# Nanobody swaps against a bacterial carrier domain

The target was a carrier domain-containing protein from Gammaproteobacteria, possibly represented here by just one domain.

Target sequence: MPESLIRTGIENKLLEQINVTASQATRGKEPCLQSYDKDIRIADLGLDSLKLVELVFELEAEFGIDVDESMLIQVSTLGDLVELIFTAIHAEVAT

Starting nanobody: QVQLQESGGGLVQAGGSLRLSCAASGNITRFSVMGWYRQAPGKEREFVASISSSGSTYYADSVKGRFTISRDNAKNTVYLQMNSLKPEDTAVYYCAVVIFYPGGRLTIDEYWGQGTQVTVSS

Predicted structure:
Amino acid sequence: MPESLIRTGIENKLLEQINVTASQATRGKEPCLQSYDKDIRIADLGLDSLKLVELVFELEAEFGIDVDESMLIQVSTLGDLVELIFTAIHAEVAT
Amino acid sequence: QVQLQESGGGLVQAGGSLRLSCAASGNITRFSVMGWYRQAPGKEREFVASISSSGSTYYADSVKGRFTISRDNAKNTVYLQMNSLKPEDTAVYYCAVVIFYPGGRLTIDEYWGQGTQVTVSS
């Protein structure tokens, strides 16, 4: 299983969705992320917990996964979010 | 179905360069990631480099600064430019593609090439 390629896809889509979500929240501003870094804190992106839920909802639709609210409470960095998605993808595919 | 065909491997002196190519049949330009893995004799297959359909690139630490991955979406082809080659880079190099299908149901397809030998002599 090419896990590094799968992670690349998750990271790429995450950047796209963050920039879309941030654009909706900020009048006239361009998206704020140019590249992925696992240590970027979600709180530093201007996305509050509501926007984080919106972001995850869009990612759930894109990847066809189901992430409950208890998992979201544990997410503080982009790396945490990627790991949550990665784990959910493998749970859905592992049969 | 996607089929992958690698080319460009061979024998090269240390310090030399090679360019690997991998052409994919079928439409992979949507949400997909192409990349390269390598496997030296007696070792586990290891990640080398990846590139998304939007052009985002990632590299293993051992190749950063020496290898460059690029992608031609119109030709469904990924390239690996390998410069400053070392004997430690000797391996079978495998092209890989992961396709993420958009929509309300997750499907991830993964495809592998047959491998191409790269041998770097001292």

The site was mostly helical, combining the target's N-terminal stretch (Met1 to Glu16), Glu62 and Phe63, and its C-terminal end from Ile89 onward. The nanobody met it with framework residues and all three CDR loops. Numbering runs sequentially along each chain, without an antibody scheme. All structures and outcomes were predicted, not measured, and real binding may differ.

## 1. Binder position 56

After swapping serine 56 to glycine, the modelled interface was plausibly as stable as before. This CDR2 serine had hydrogen-bonded to target Asn12, which glycine only grazed, so the bond seemed dispensable. The starting design was retained.

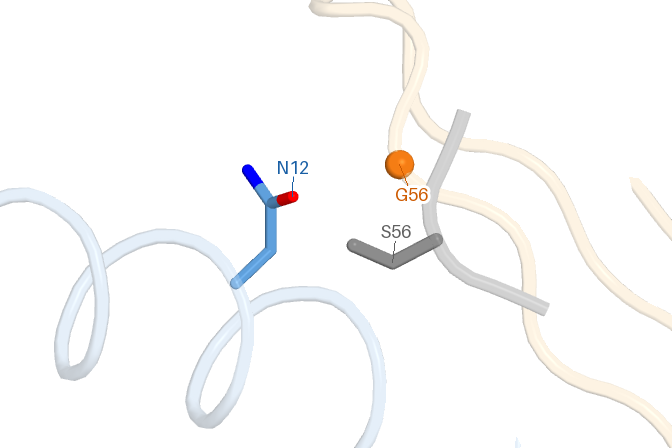
Serine 56 to glycine beside Asn12, with the old side chain gray, the new residue orange and the target blue. Only one of the repeated predictions is pictured each time, with dashes for its possible hydrogen bonds; the text counts only contacts that most of the models share.

## 2. Binder positions 54 and 100

With serine 54 to isoleucine and phenylalanine 100 to isoleucine, predicted affinity moved downward. Ser54 in CDR2 had hydrogen-bonded to target Asn12, and Phe100 in CDR3 had rested against target Ile6, Gly9 and Phe63. The mutant could not be placed reliably, and either the lost hydroxyl or the lost ring might have been responsible. Neither swap was kept.

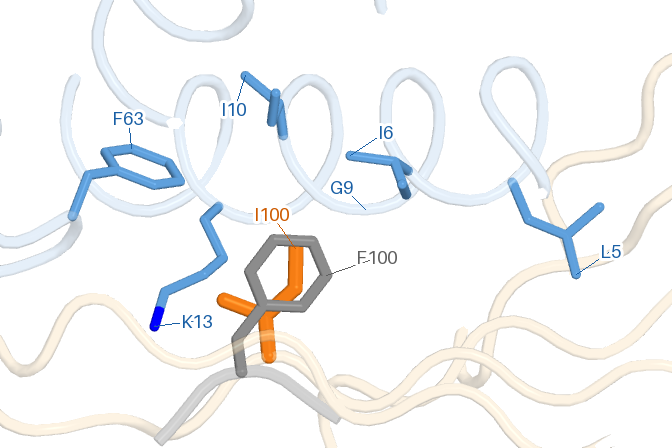
Phenylalanine 100 to isoleucine among target Leu5, Ile6, Gly9, Ile10, Lys13 and Phe63.

## 3. Binder position 96

Scoring alanine 96 to threonine suggested essentially unchanged predicted binding. At the base of CDR3, alanine had just reached target Leu5, while threonine lay against both Pro2 and Leu5. The extra contact brought no evident benefit, and alanine stayed.

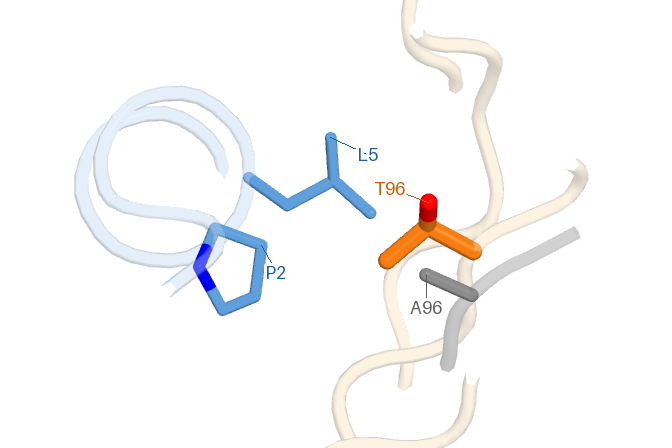
Alanine 96 to threonine near target Pro2 and Leu5.

## 4. Binder position 105

Swapping arginine 105 to lysine left the computed interface about as stable as before. Both positively charged side chains at this CDR3 position only brushed target Gly64, so little seemed to be at stake. Arginine remained.

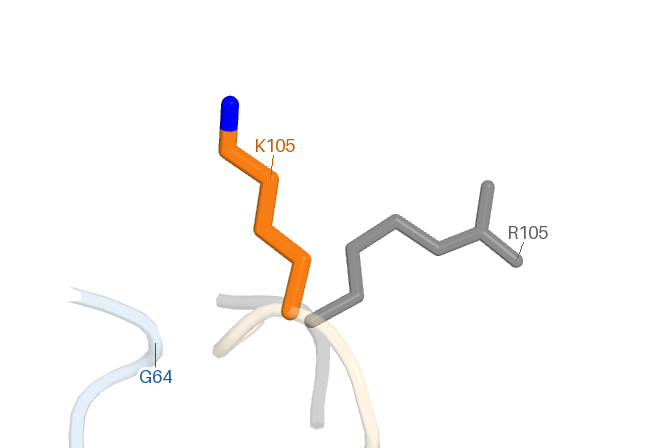
Arginine 105 to lysine near target Gly64.

## 5. Binder position 52

Under serine 52 to arginine, predicted affinity fell sharply. This CDR2 serine had sat against target Asn12 and hydrogen-bonded to it. The mutant had no dependable binding geometry and was dropped. A long, charged side chain probably could not fit so close to the helix.

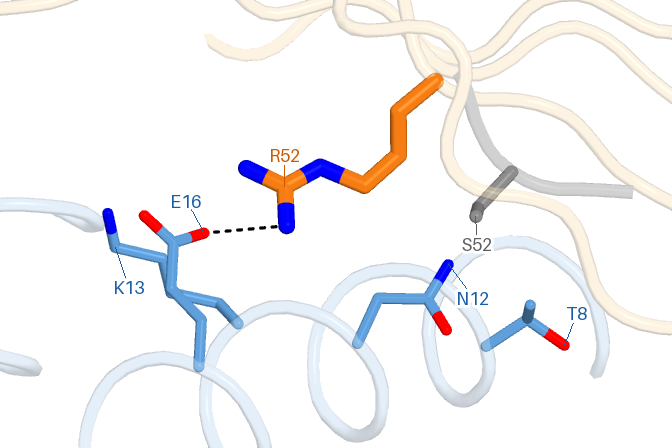
Serine 52 to arginine with target Thr8, Asn12, Lys13 and Glu16.

## 6. Binder positions 102 and 108

Scoring proline 102 to asparagine together with isoleucine 108 to leucine predicted better binding. In CDR3, Pro102 had skimmed target Glu62, while asparagine made no lasting contact. Ile108 had met only target Ile89, but leucine also reached Ile6 and Val93. Binder Tyr101 gained a hydrogen bond to the target's Glu62 backbone, and binder Leu106 reached target Val93.

Fuller hydrophobic packing or a loop freed from proline could have helped, but the swaps were not tested separately. The pair became part of the best design so far.

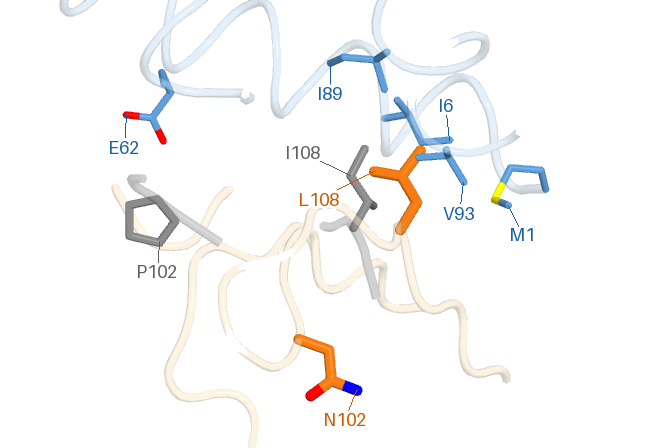
Proline 102 to asparagine and isoleucine 108 to leucine, with target Met1, Ile6, Glu62, Ile89 and Val93.

## 7. Binder positions 108 and 110

After leucine 108 to phenylalanine and glutamate 110 to valine, the modelled interface was far less stable. These CDR3 residues had covered target Ile6, Ile89 and Val93, and target Met1 and Pro2, respectively. No convincing complex emerged, and both swaps were discarded. The ring may have crowded its patch, or valine may have poorly replaced the longer, charged glutamate.

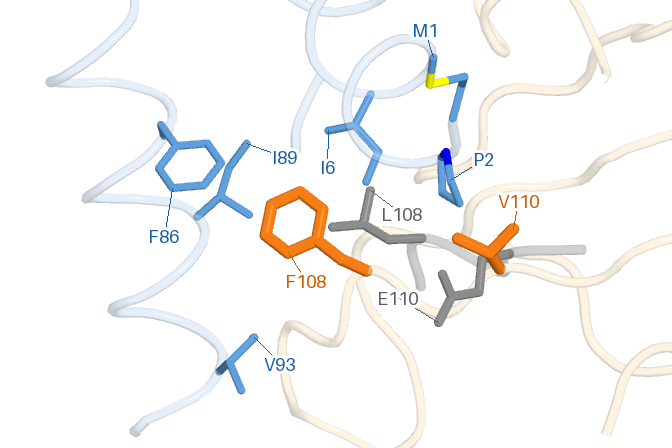
Leucine 108 to phenylalanine and glutamate 110 to valine, with target Met1, Pro2, Ile6, Phe86, Ile89 and Val93.

## 8. Binder positions 101 and 110

Under tyrosine 101 to arginine and glutamate 110 to aspartate, expected affinity declined. Tyr101 had hydrogen-bonded to target Glu62, including its backbone, whereas arginine held no stable contact despite its complementary charge. Asp110 still met target Met1 and Pro2.

Binder Leu106 lost target Glu92 and Val93. New backbone hydrogen bonds, from binder Tyr37 to target Ser4 and binder Asn102 to target Ala61 and Glu62, did not compensate. Losing tyrosine seemed the likelier cause, though it was not isolated. The mutant was set aside.

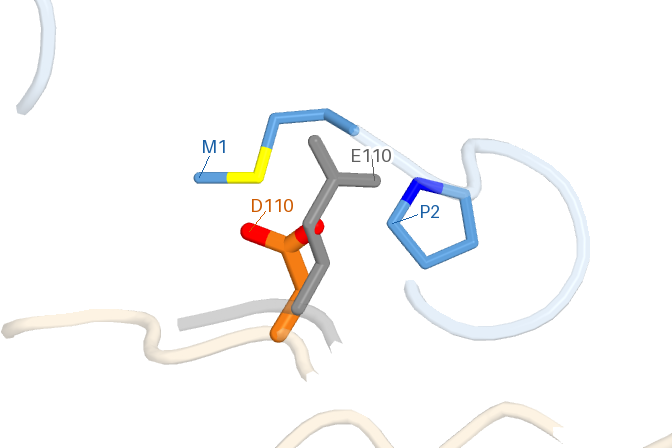
Glutamate 110 to aspartate beside target Met1 and Pro2.

## 9. Binder position 35

Scoring glycine 35 to phenylalanine suggested much poorer predicted binding. This CDR1 glycine had lain just within reach of target Leu5, and the mutant found no reliable placement. A ring probably filled space that Leu5 needed, so glycine was retained.

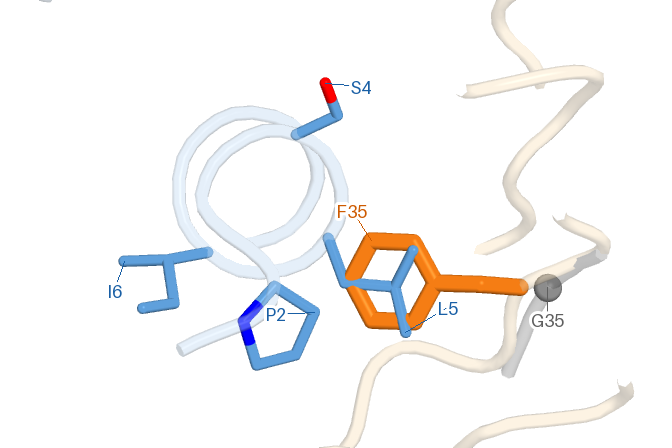
Glycine 35 to phenylalanine, laid onto the earlier design's pose, with target Pro2, Ser4, Leu5 and Ile6.

## 10. Binder position 100

The computed interface after phenylalanine 100 to aspartate was much less stable. The ring had covered target Ile6, Gly9 and Phe63, a nonpolar surface where burying a charge would be costly. The mutant's placement was uncertain, and it was not kept.

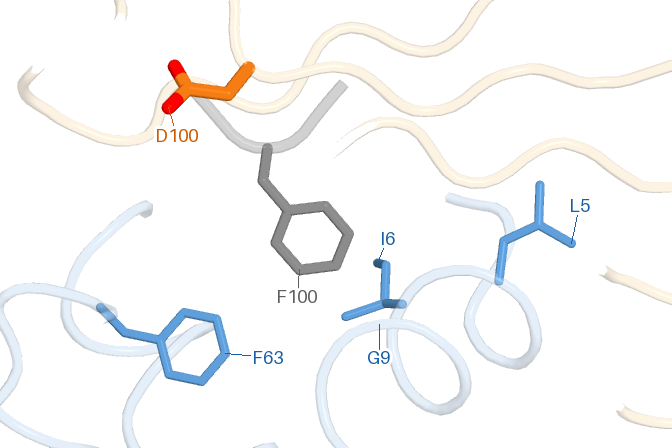
Phenylalanine 100 to aspartate, laid onto the earlier design's pose, with target Leu5, Ile6, Gly9 and Phe63.

## 11. Binder position 106

Under leucine 106 to valine, predicted affinity rose sharply. This CDR3 leucine had touched target Ile89, Glu92 and Val93, and valine kept only Glu92 and Val93. The contacts did not explain the gain, although a shorter side chain might have let the loop settle more comfortably. This mutant became the best design so far.

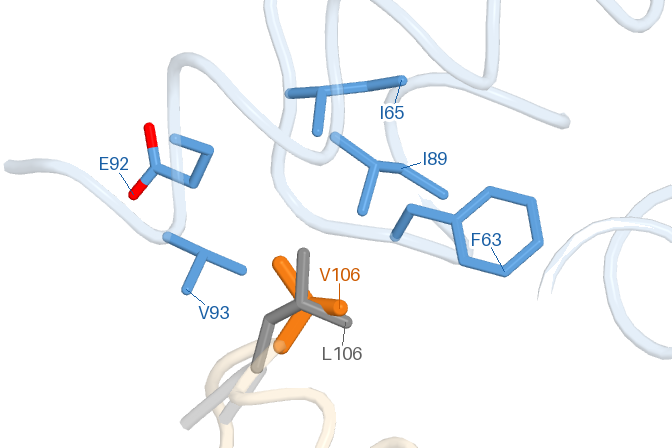
Leucine 106 to valine with target Phe63, Ile65, Ile89, Glu92 and Val93.

## 12. Binder position 101

Scoring tyrosine 101 to tryptophan predicted far poorer binding. Tryptophan kept the hydrogen bond to the target's Glu62 backbone and lay across Glu62, Phe63 and Gly64, but lost tyrosine's other bond to Glu62. As with arginine, the missing phenolic hydroxyl may have mattered, and broader contact did not make up for it. Tyrosine stayed.

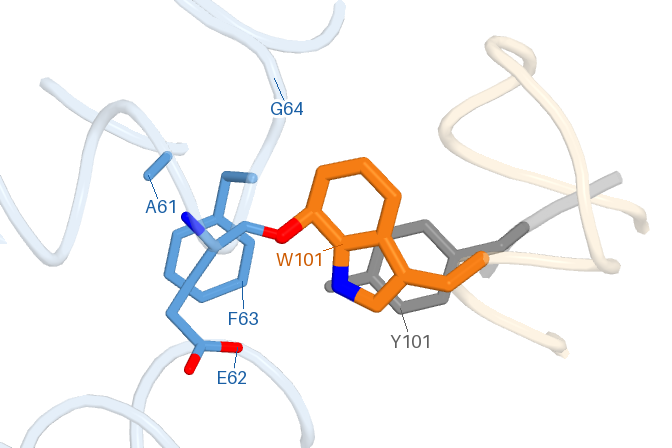
Tyrosine 101 to tryptophan with target Ala61, Glu62, Phe63 and Gly64.

## 13. Binder position 100

After phenylalanine 100 to tyrosine, the modelled interface was far less stable. One added hydroxyl on the ring facing target Ile6, Gly9 and Phe63 left the complex poorly defined. Alongside the aspartate and isoleucine mutants, this suggested a snug site suited to a flat, nonpolar ring. Phenylalanine was retained.

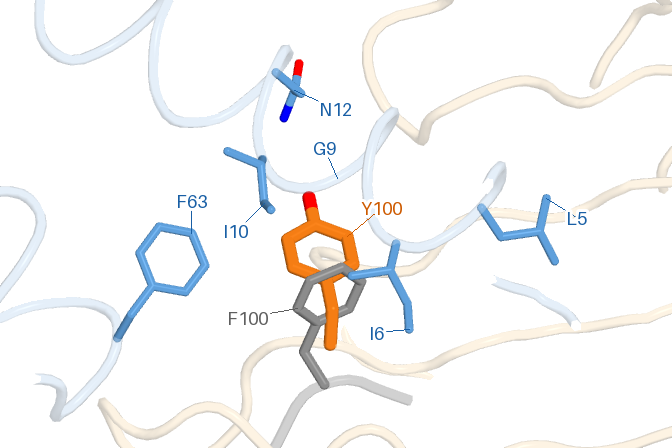
Phenylalanine 100 to tyrosine among target Leu5, Ile6, Gly9, Ile10, Asn12 and Phe63.

## 14. Binder position 98

Under valine 98 to alanine, expected affinity dropped steeply. This CDR3 valine had nestled against target Pro2, Leu5 and Ile6. Trimming it probably left a gap in that hydrophobic cluster. The mutant could not be positioned with confidence and was dropped.

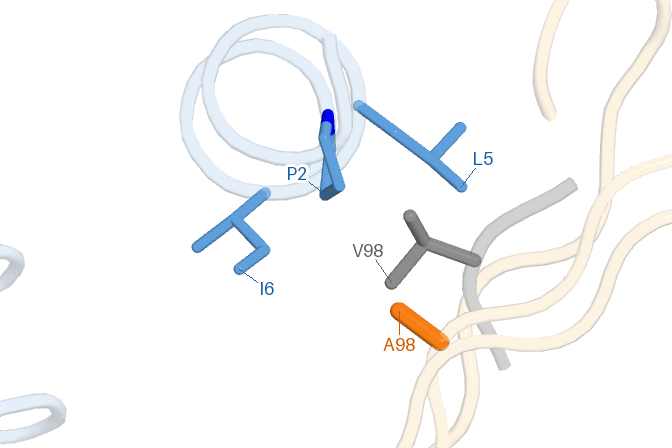
Valine 98 to alanine with target Pro2, Leu5 and Ile6.

## 15. Binder position 50

Scoring serine 50 to glutamine suggested much weaker predicted binding. This CDR2 serine had fitted against target Leu5 and Thr8, hydrogen-bonding to Thr8. Glutamine can also form hydrogen bonds but was probably too long here. It gave no trustworthy complex, and serine remained.

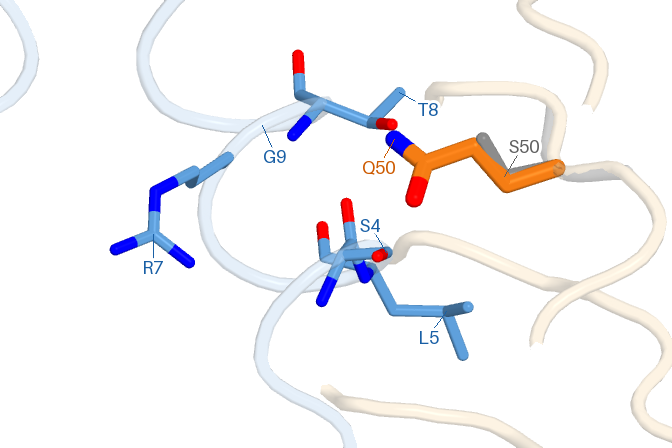
Serine 50 to glutamine, laid onto the earlier design's pose, with target Ser4, Leu5, Arg7, Thr8 and Gly9.

## 16. Binder position 58

The predicted interface after tyrosine 58 to asparagine was plausibly more stable. In the best design so far, this CDR2 tyrosine had only glanced off target Thr8. Asparagine hydrogen-bonded to both Thr8 and Glu11, so a compact amide apparently suited this polar edge. The swap was kept.

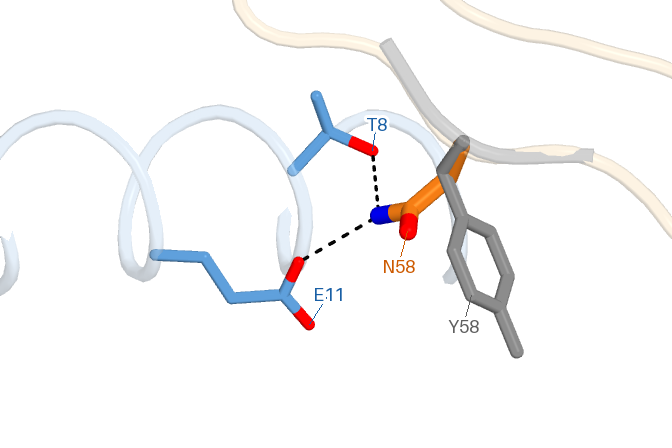
Tyrosine 58 to asparagine with target Thr8 and Glu11.

## The resulting design

The best design overall carried tyrosine 58 to asparagine, proline 102 to asparagine, leucine 106 to valine and isoleucine 108 to leucine. It was predicted to bind far better than the start, with a confidently modelled interface. In this model, binder Val106 also reached target Ile89, and binder Arg105 formed a salt bridge and a backbone hydrogen bond with target Glu92.

Final sequence: QVQLQESGGGLVQAGGSLRLSCAASGNITRFSVMGWYRQAPGKEREFVASISSSGSTNYADSVKGRFTISRDNAKNTVYLQMNSLKPEDTAVYYCAVVIFYNGGRVTLDEYWGQGTQVTVSS

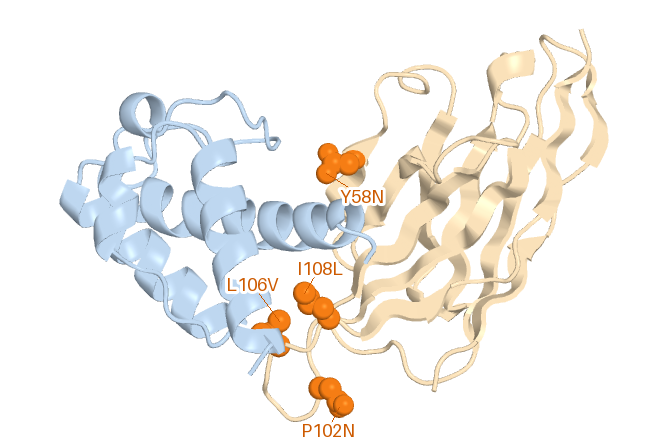
The final complex, with the target pale blue, the binder pale orange and side chains that differ from the start as orange spheres.

## What this target wants

The predictions favored closely fitted nonpolar side chains over target Pro2, Leu5, Ile6, Gly9 and Phe63, especially binder Val98 and Phe100, with Gly35 leaving room. Binder Phe31, Val33, Tyr37 and Phe47 also lined the interface but were never varied. Against target Ile89 and Val93, the preferred arrangement was binder Val106 and Leu108, the latter introduced together with Asn102.

Along target Thr8, Glu11 and Asn12, the predictions favored short hydrogen-bonding residues: binder Ser50, Ser52 and Asn58. At target Glu62 they favored binder Tyr101. Binder positions 56, 96 and 105 tolerated the modest swaps tried.

They argued against bulk at binder positions 35, 50 and 52, shrinking Val98, polar groups at 100 and replacing Tyr101. Fit and matching chemistry appeared to matter more than added contact alone.